Student: The target is a TfoX C-terminal domain-containing protein from Alphaproteobacteria.

Target sequence: MPSPVSTIRNLGPAMEAAFARVDINSAEELRDLGADAAYARLLENGQRPHFIGYYVIVMGLQGRPWNDCKGEEKKALRKRFDALKAAHMDVGLSELEKILDEIGVRR

Starting nanobody sequence: QVQLQESGGGLVQPGGSLRLSCAASGSLDSGFLVGWYRQAPGKQREPVAISFGDGLAAYAEPVKGRFTISRDNAQNKVYLQMNSLKPEDTAVYYCWLEGPFNAPDSWGQGTQVTVSS

In silico complex, binder last:
């Protein structure tokens, strides 16, 4: 039987429901996908980005409490988080870009 | 700059329940994280629960399944429902609000929760 997402450290029923909305329905699926790809799906589905919300997932997949995220590790995770925001929050704008391409408007 | 004030602490027997409230002097907009930390005597302050807005929350393992964080943005309040309390939950509980860009976080003064026979 697949394990619920809420069996992952730091994650509870609310986070489980959020992942279910993006077709991540088990702890095994979330582990296989990895934190960055999973968080990207949340962003593409319109989830508002929060740095702590991101590293809660990263740390949980490592079996660690999120409060262990400090110092150089936290700085590295901040860079990863910022990259995820830059790459994935523009999904709605991607649809606008398709429309602009269809009518030949480009800069 | 946001001031936070906790209430609802007290003495309770093991297995009992308490509901903590935190009143904020400013907006608890869904864009800011709000939560609860606790500090037992002789220990470091530790996270208990964080509300991310949009219905998301994270919980420390010792309280997962027993504590529930909620927020009422219309009243600028956040709550911590604590069920099945254990002596290990004895601590001062602090309301916490994430600071805006480059500003420090805001902390309440704390409310004592004591779980004892």

All structures and binding effects here are computed predictions and may be mistaken.

What happens in the first trial, with Leu56Gly in the binder's CDR2 loop?

Tutor: It scores below the starting sequence, which remains the parent sequence. Glycine removes a hydrophobic side chain and loosens the backbone, but neither design can be placed reliably on the target, so contacts cannot explain the result.

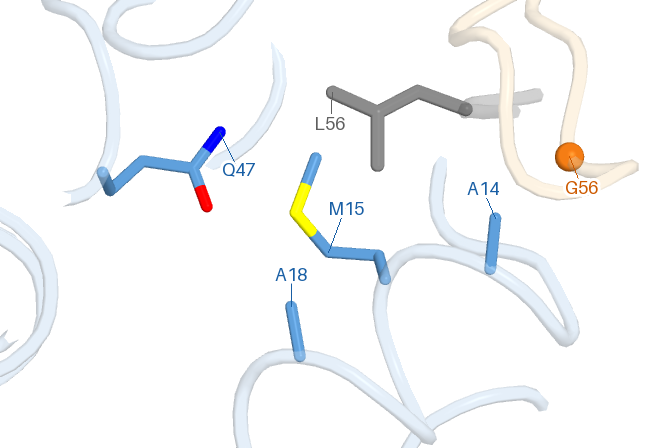
Leu56Gly, with the old side chain in gray, the new residue in orange, and target residues Ala14, Met15, Ala18 and Gln47 in blue. Throughout, dashed lines are the polar contacts of just the one model drawn; the description keeps to bonds found in a majority of the models.

Student: What about Asp54Glu in the same loop?

Tutor: Predicted affinity falls, so Asp54 stays. The substitution keeps the negative charge and extends it by one carbon. The binding arrangement is still uncertain, leaving the cause open.

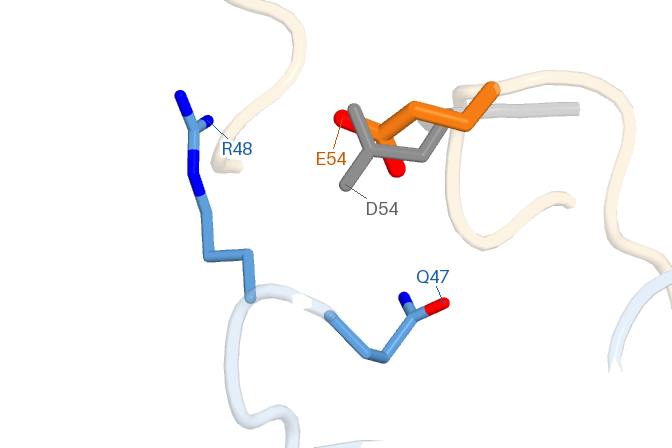
Asp54Glu, shown with target residues Gln47 and Arg48.

Student: And Ala58Asn, also in CDR2?

Tutor: It is inferior by the score and is dropped. A larger, polar amide replaces a methyl group, again without a dependable model of the interface.

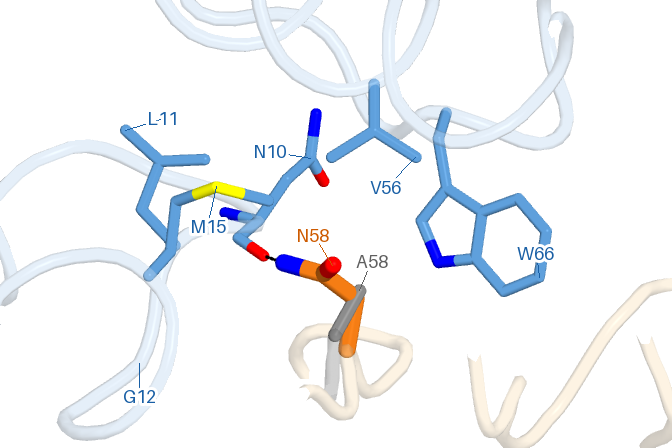
Ala58Asn, with target residues including Asn10, Val56 and Trp66.

Student: How does Ala103Gly in CDR3 fare?

Tutor: It is predicted to strengthen binding and joins the parent sequence. The nanobody now takes a credible position on the target, although Gly103 makes no consistent contact. Glycine's flexibility may let the loop settle more favorably.

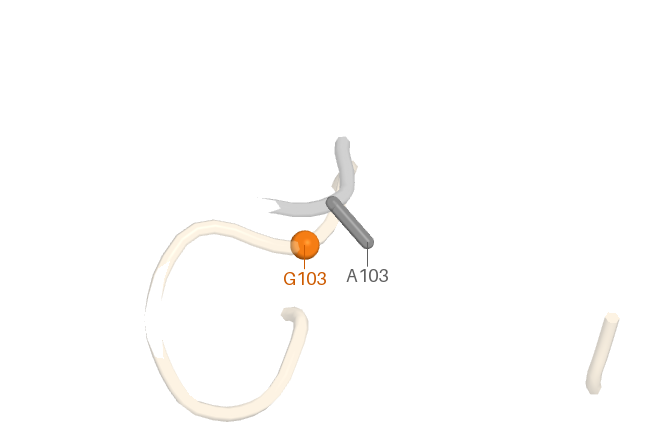
Ala103Gly, with the old binder overlaid on the new pose and no target residue near enough to draw.

Student: What does Pro100Glu do in that loop?

Tutor: Predicted affinity falls sharply, so proline stays. Binder Pro100 has no persistent target contact, yet with glutamate the placement becomes uncertain. Proline restricts its backbone, so it may be holding the loop in shape.

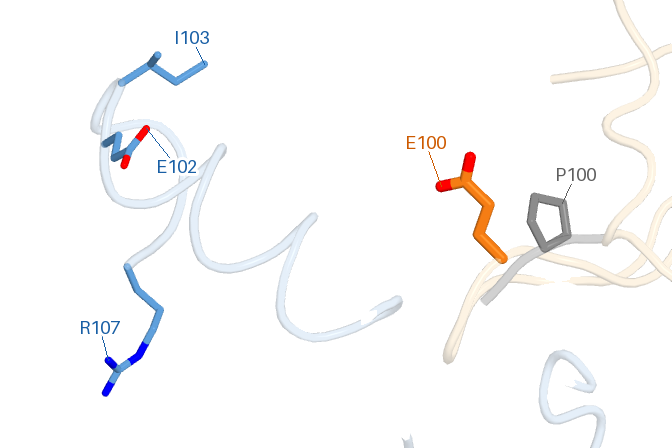
Pro100Glu, shown with target residues Glu102, Ile103 and Arg107.

Student: Back in CDR2, what about Leu56Met?

Tutor: It scores far above the parent sequence and is carried forward alongside Ala103Gly. Both leucine and methionine rest against target Met15, Ala18 and Gln47, while elsewhere binder Ser30 gains a hydrogen bond to target Arg48. Methionine is hydrophobic but unbranched and flexible, so it may fit this patch more comfortably. Glycine, tried earlier, would offer it no side chain at all.

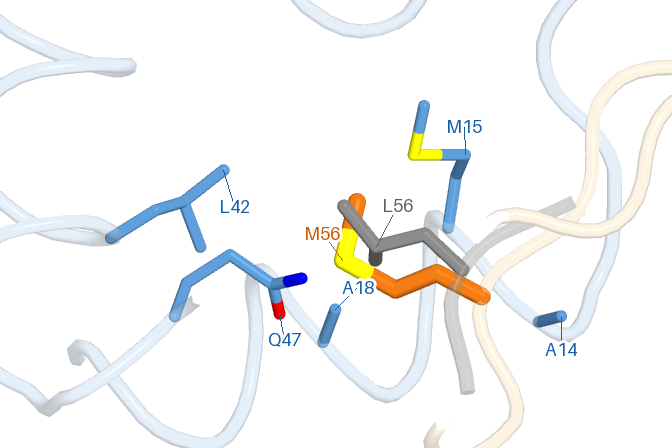
Leu56Met, with target residues including Met15, Ala18 and Gln47.

Student: What comes of Gly99Arg in CDR3?

Tutor: It is predicted to weaken binding and is set aside. Neither residue engages the target consistently, so contacts give no explanation. The loop may accommodate a long, charged side chain poorly.

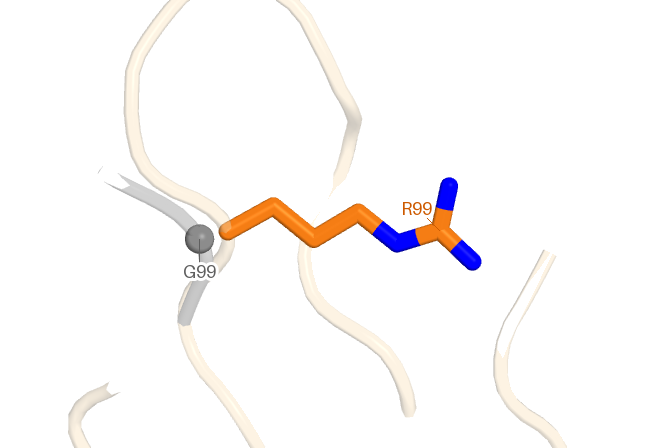
Gly99Arg, with no target residue within drawing distance.

Student: And Phe101Val, further along CDR3?

Tutor: It scores far below the parent sequence. Binder Phe101 has no stable contact with the target, but the valine variant lacks a reliable docking position. The aromatic ring might support the loop's own structure.

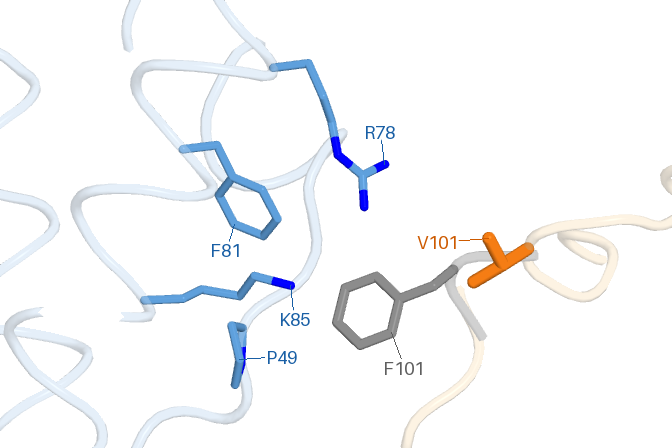
Phe101Val overlaid on the parent's pose, with target Pro49, Arg78, Phe81 and Lys85.

Student: How does Phe52Tyr in CDR2 turn out?

Tutor: It is predicted to be very harmful. Binder Phe52 nestles against target Met15, His50, Ile52 and Gly53, whereas tyrosine leaves the complex poorly defined. The only addition is a hydroxyl, which may be costly to bury in this largely nonpolar spot without a hydrogen-bond partner.

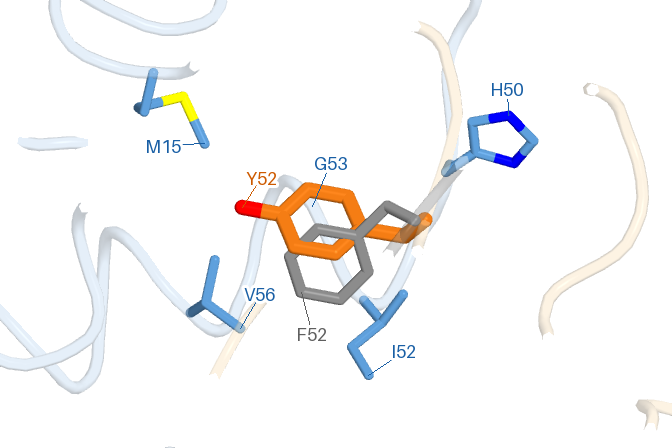
Phe52Tyr, with target Met15, His50, Ile52, Gly53 and Val56.

Student: What about Ile50Tyr, nearby in CDR2?

Tutor: Predicted affinity drops steeply. Binder Ile50 lies against target Trp66, a natural pairing of an aliphatic side chain with an aromatic surface. Tyrosine yields no trustworthy arrangement, perhaps because it is too bulky or polar for that space.

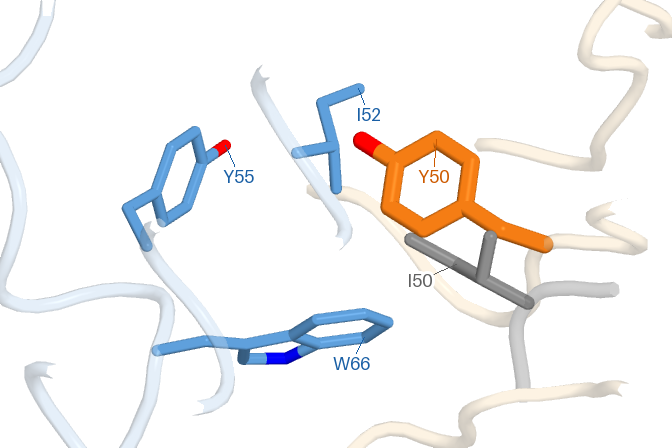
Ile50Tyr, with target Ile52, Tyr55 and Trp66.

Student: In CDR1, what does Leu33Asn do?

Tutor: It is far inferior by the score. Binder Leu33 touches target His50 and Ile52, and with asparagine the placement is no longer dependable. The two side chains are similar in size, which suggests that hydrophobic character matters here.

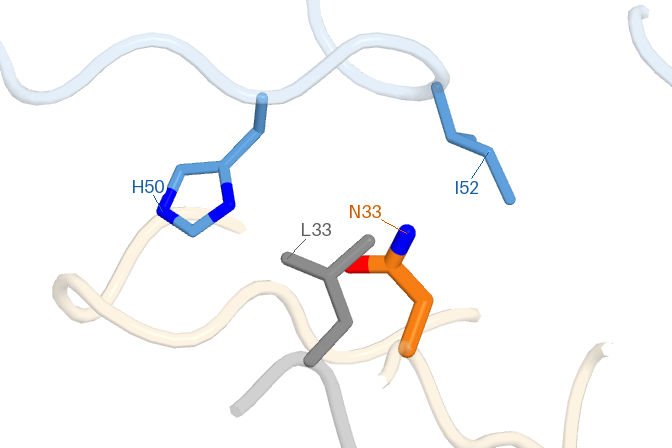
Leu33Asn, with target His50 and Ile52.

Student: What happens with Phe101Glu in CDR3?

Tutor: It is predicted to weaken binding greatly, and the docking becomes uncertain. Phe101 has no lasting target contact to lose. Since both a small hydrophobe and a charged residue fare poorly, the ring itself may matter indirectly.

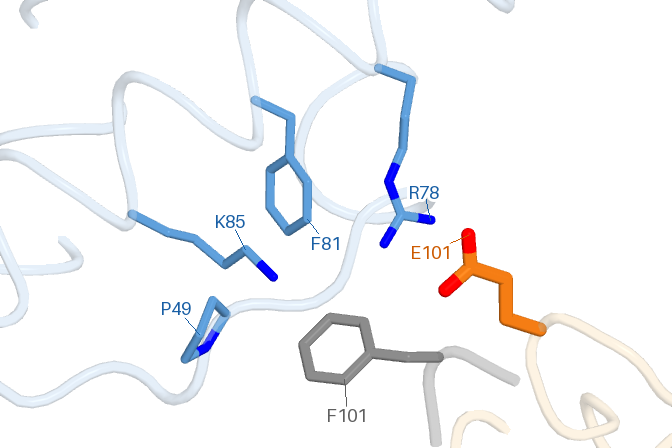
Phe101Glu superimposed on the parent's pose, with target Pro49, Arg78, Phe81 and Lys85.

Student: And Ile50Val in CDR2?

Tutor: It scores far below the parent sequence. Valine is just one carbon smaller, yet the model no longer settles on a binding position. Taken with the tyrosine trial, this suggests that meeting target Trp66 requires a closely matched size and shape.

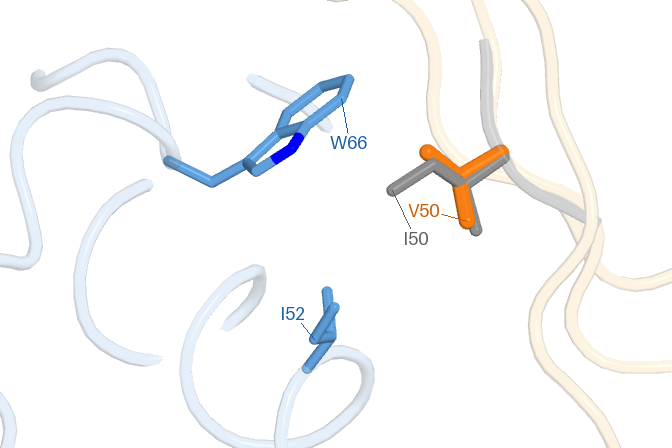
Ile50Val overlaid on the parent's pose, with target Ile52 and Trp66.

Student: How about Ala58Leu in CDR2?

Tutor: Predicted affinity falls a long way. Like alanine, leucine contacts target Val56 and Trp66, but the nanobody shifts. Binder Glu61 gains a salt bridge to target Arg9, while binder Ser30 loses its hydrogen bond to target Arg48. Binder Phe52 also parts from target Met15, and binder Met56 from target Ala18. With asparagine also scoring lower, the likely lesson is that this position has little spare room.

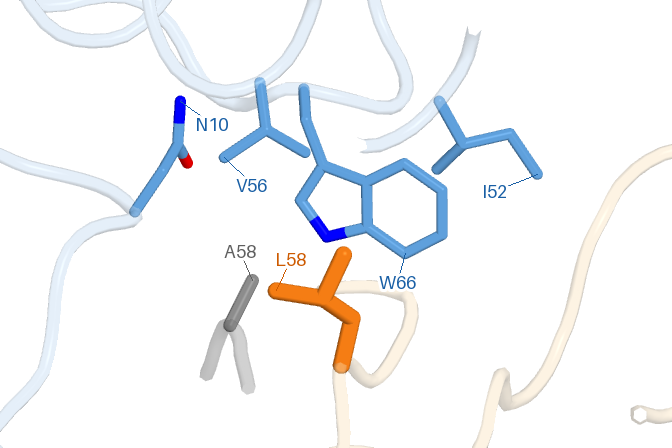
Ala58Leu, with target Asn10, Ile52, Val56 and Trp66.

Student: What is the result of Trp96Ile in CDR3?

Tutor: It is predicted to be strongly harmful, so the parent sequence still carries only Leu56Met/Ala103Gly. Binder Trp96 leans on target Ile52, and the isoleucine variant cannot be positioned with confidence. The broad ring may supply contact surface, support neighboring binder residues, or both.

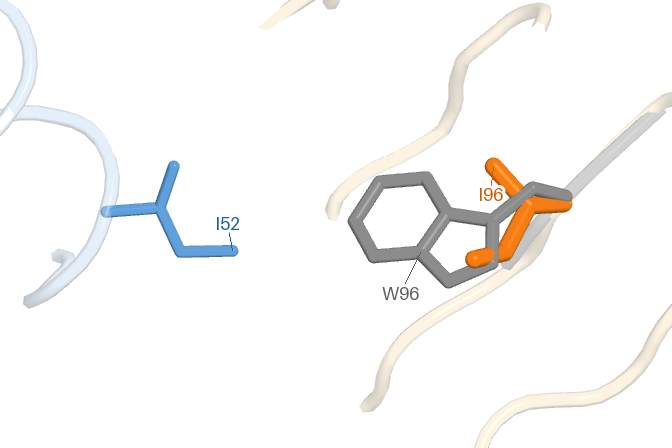
Trp96Ile superimposed on the parent's pose, with target Ile52.

Student: And Phe52Trp in CDR2?

Tutor: Predicted affinity rises, and the substitution is kept. Tryptophan retains the contacts with target Met15, His50, Ile52 and Gly53 and also reaches Val56. Its larger ring system may fill the site better without projecting a hydroxyl as tyrosine does.

The surroundings adjust too. Binder Ile50 now touches target Ile52, binder Ala58 meets target Asn10, and binder Glu61 hydrogen-bonds to that asparagine's backbone. In exchange, binder Leu33, Met56 and Trp96 lose contact with target His50, Gln47 and Ile52, respectively.

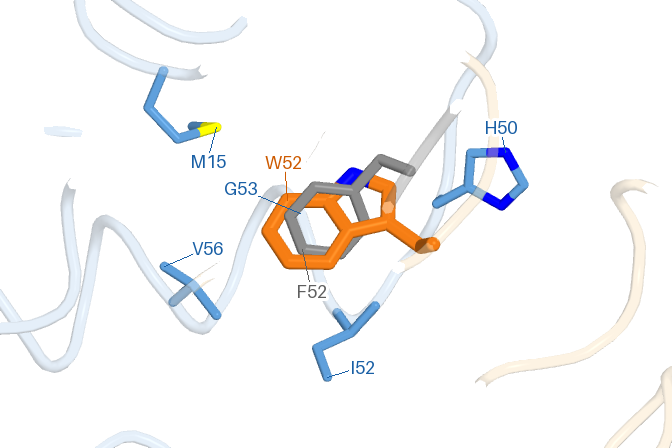
Phe52Trp, with target Met15, His50, Ile52, Gly53 and Val56.

Student: Which design comes out best overall?

Tutor: Phe52Trp/Leu56Met/Ala103Gly, which scores far above the start and has a confidently predicted interface.

Final sequence: QVQLQESGGGLVQPGGSLRLSCAASGSLDSGFLVGWYRQAPGKQREPVAISWGDGMAAYAEPVKGRFTISRDNAQNKVYLQMNSLKPEDTAVYYCWLEGPFNGPDSWGQGTQVTVSS

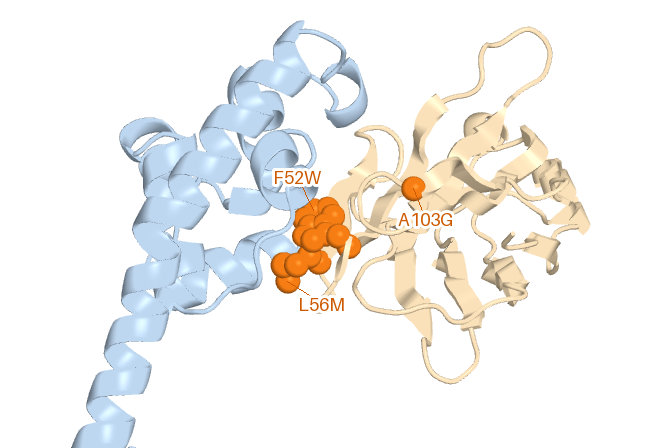
The whole final complex, with the target in pale blue, the binder in pale orange, and Phe52Trp/Leu56Met/Ala103Gly as orange spheres.

Student: So what does this target want from a binder?

Tutor: The predictions favor a closely fitted hydrophobic surface centered on CDR2. That means tryptophan at binder position 52 for the patch around target Met15 and Ile52, flexible methionine at 56 against target Met15, isoleucine at 50 against target Ile52 and Trp66, and small alanine at 58 beside target Val56 and Trp66. In CDR1, binder Leu33 adds nonpolar contact with target Ile52.

Other binder residues contribute in the model, though no trial tests them. Framework Pro47 rests on target Trp66 and Asn67. Binder Tyr59, through its own backbone, and Glu61 both hydrogen-bond to the backbone of target Asn10. Binder Lys64 bonds to the target backbone at Ser6, Ile8 and Leu11.

In CDR3, the predictions favor glycine at 103 and keeping Trp96, Gly99, Pro100 and Phe101, even without steady target contact in the final model. They disfavor extra bulk at binder position 58, tyrosine at 50 or 52, a polar amide at 33, and trimming the side chain at 50 or 56.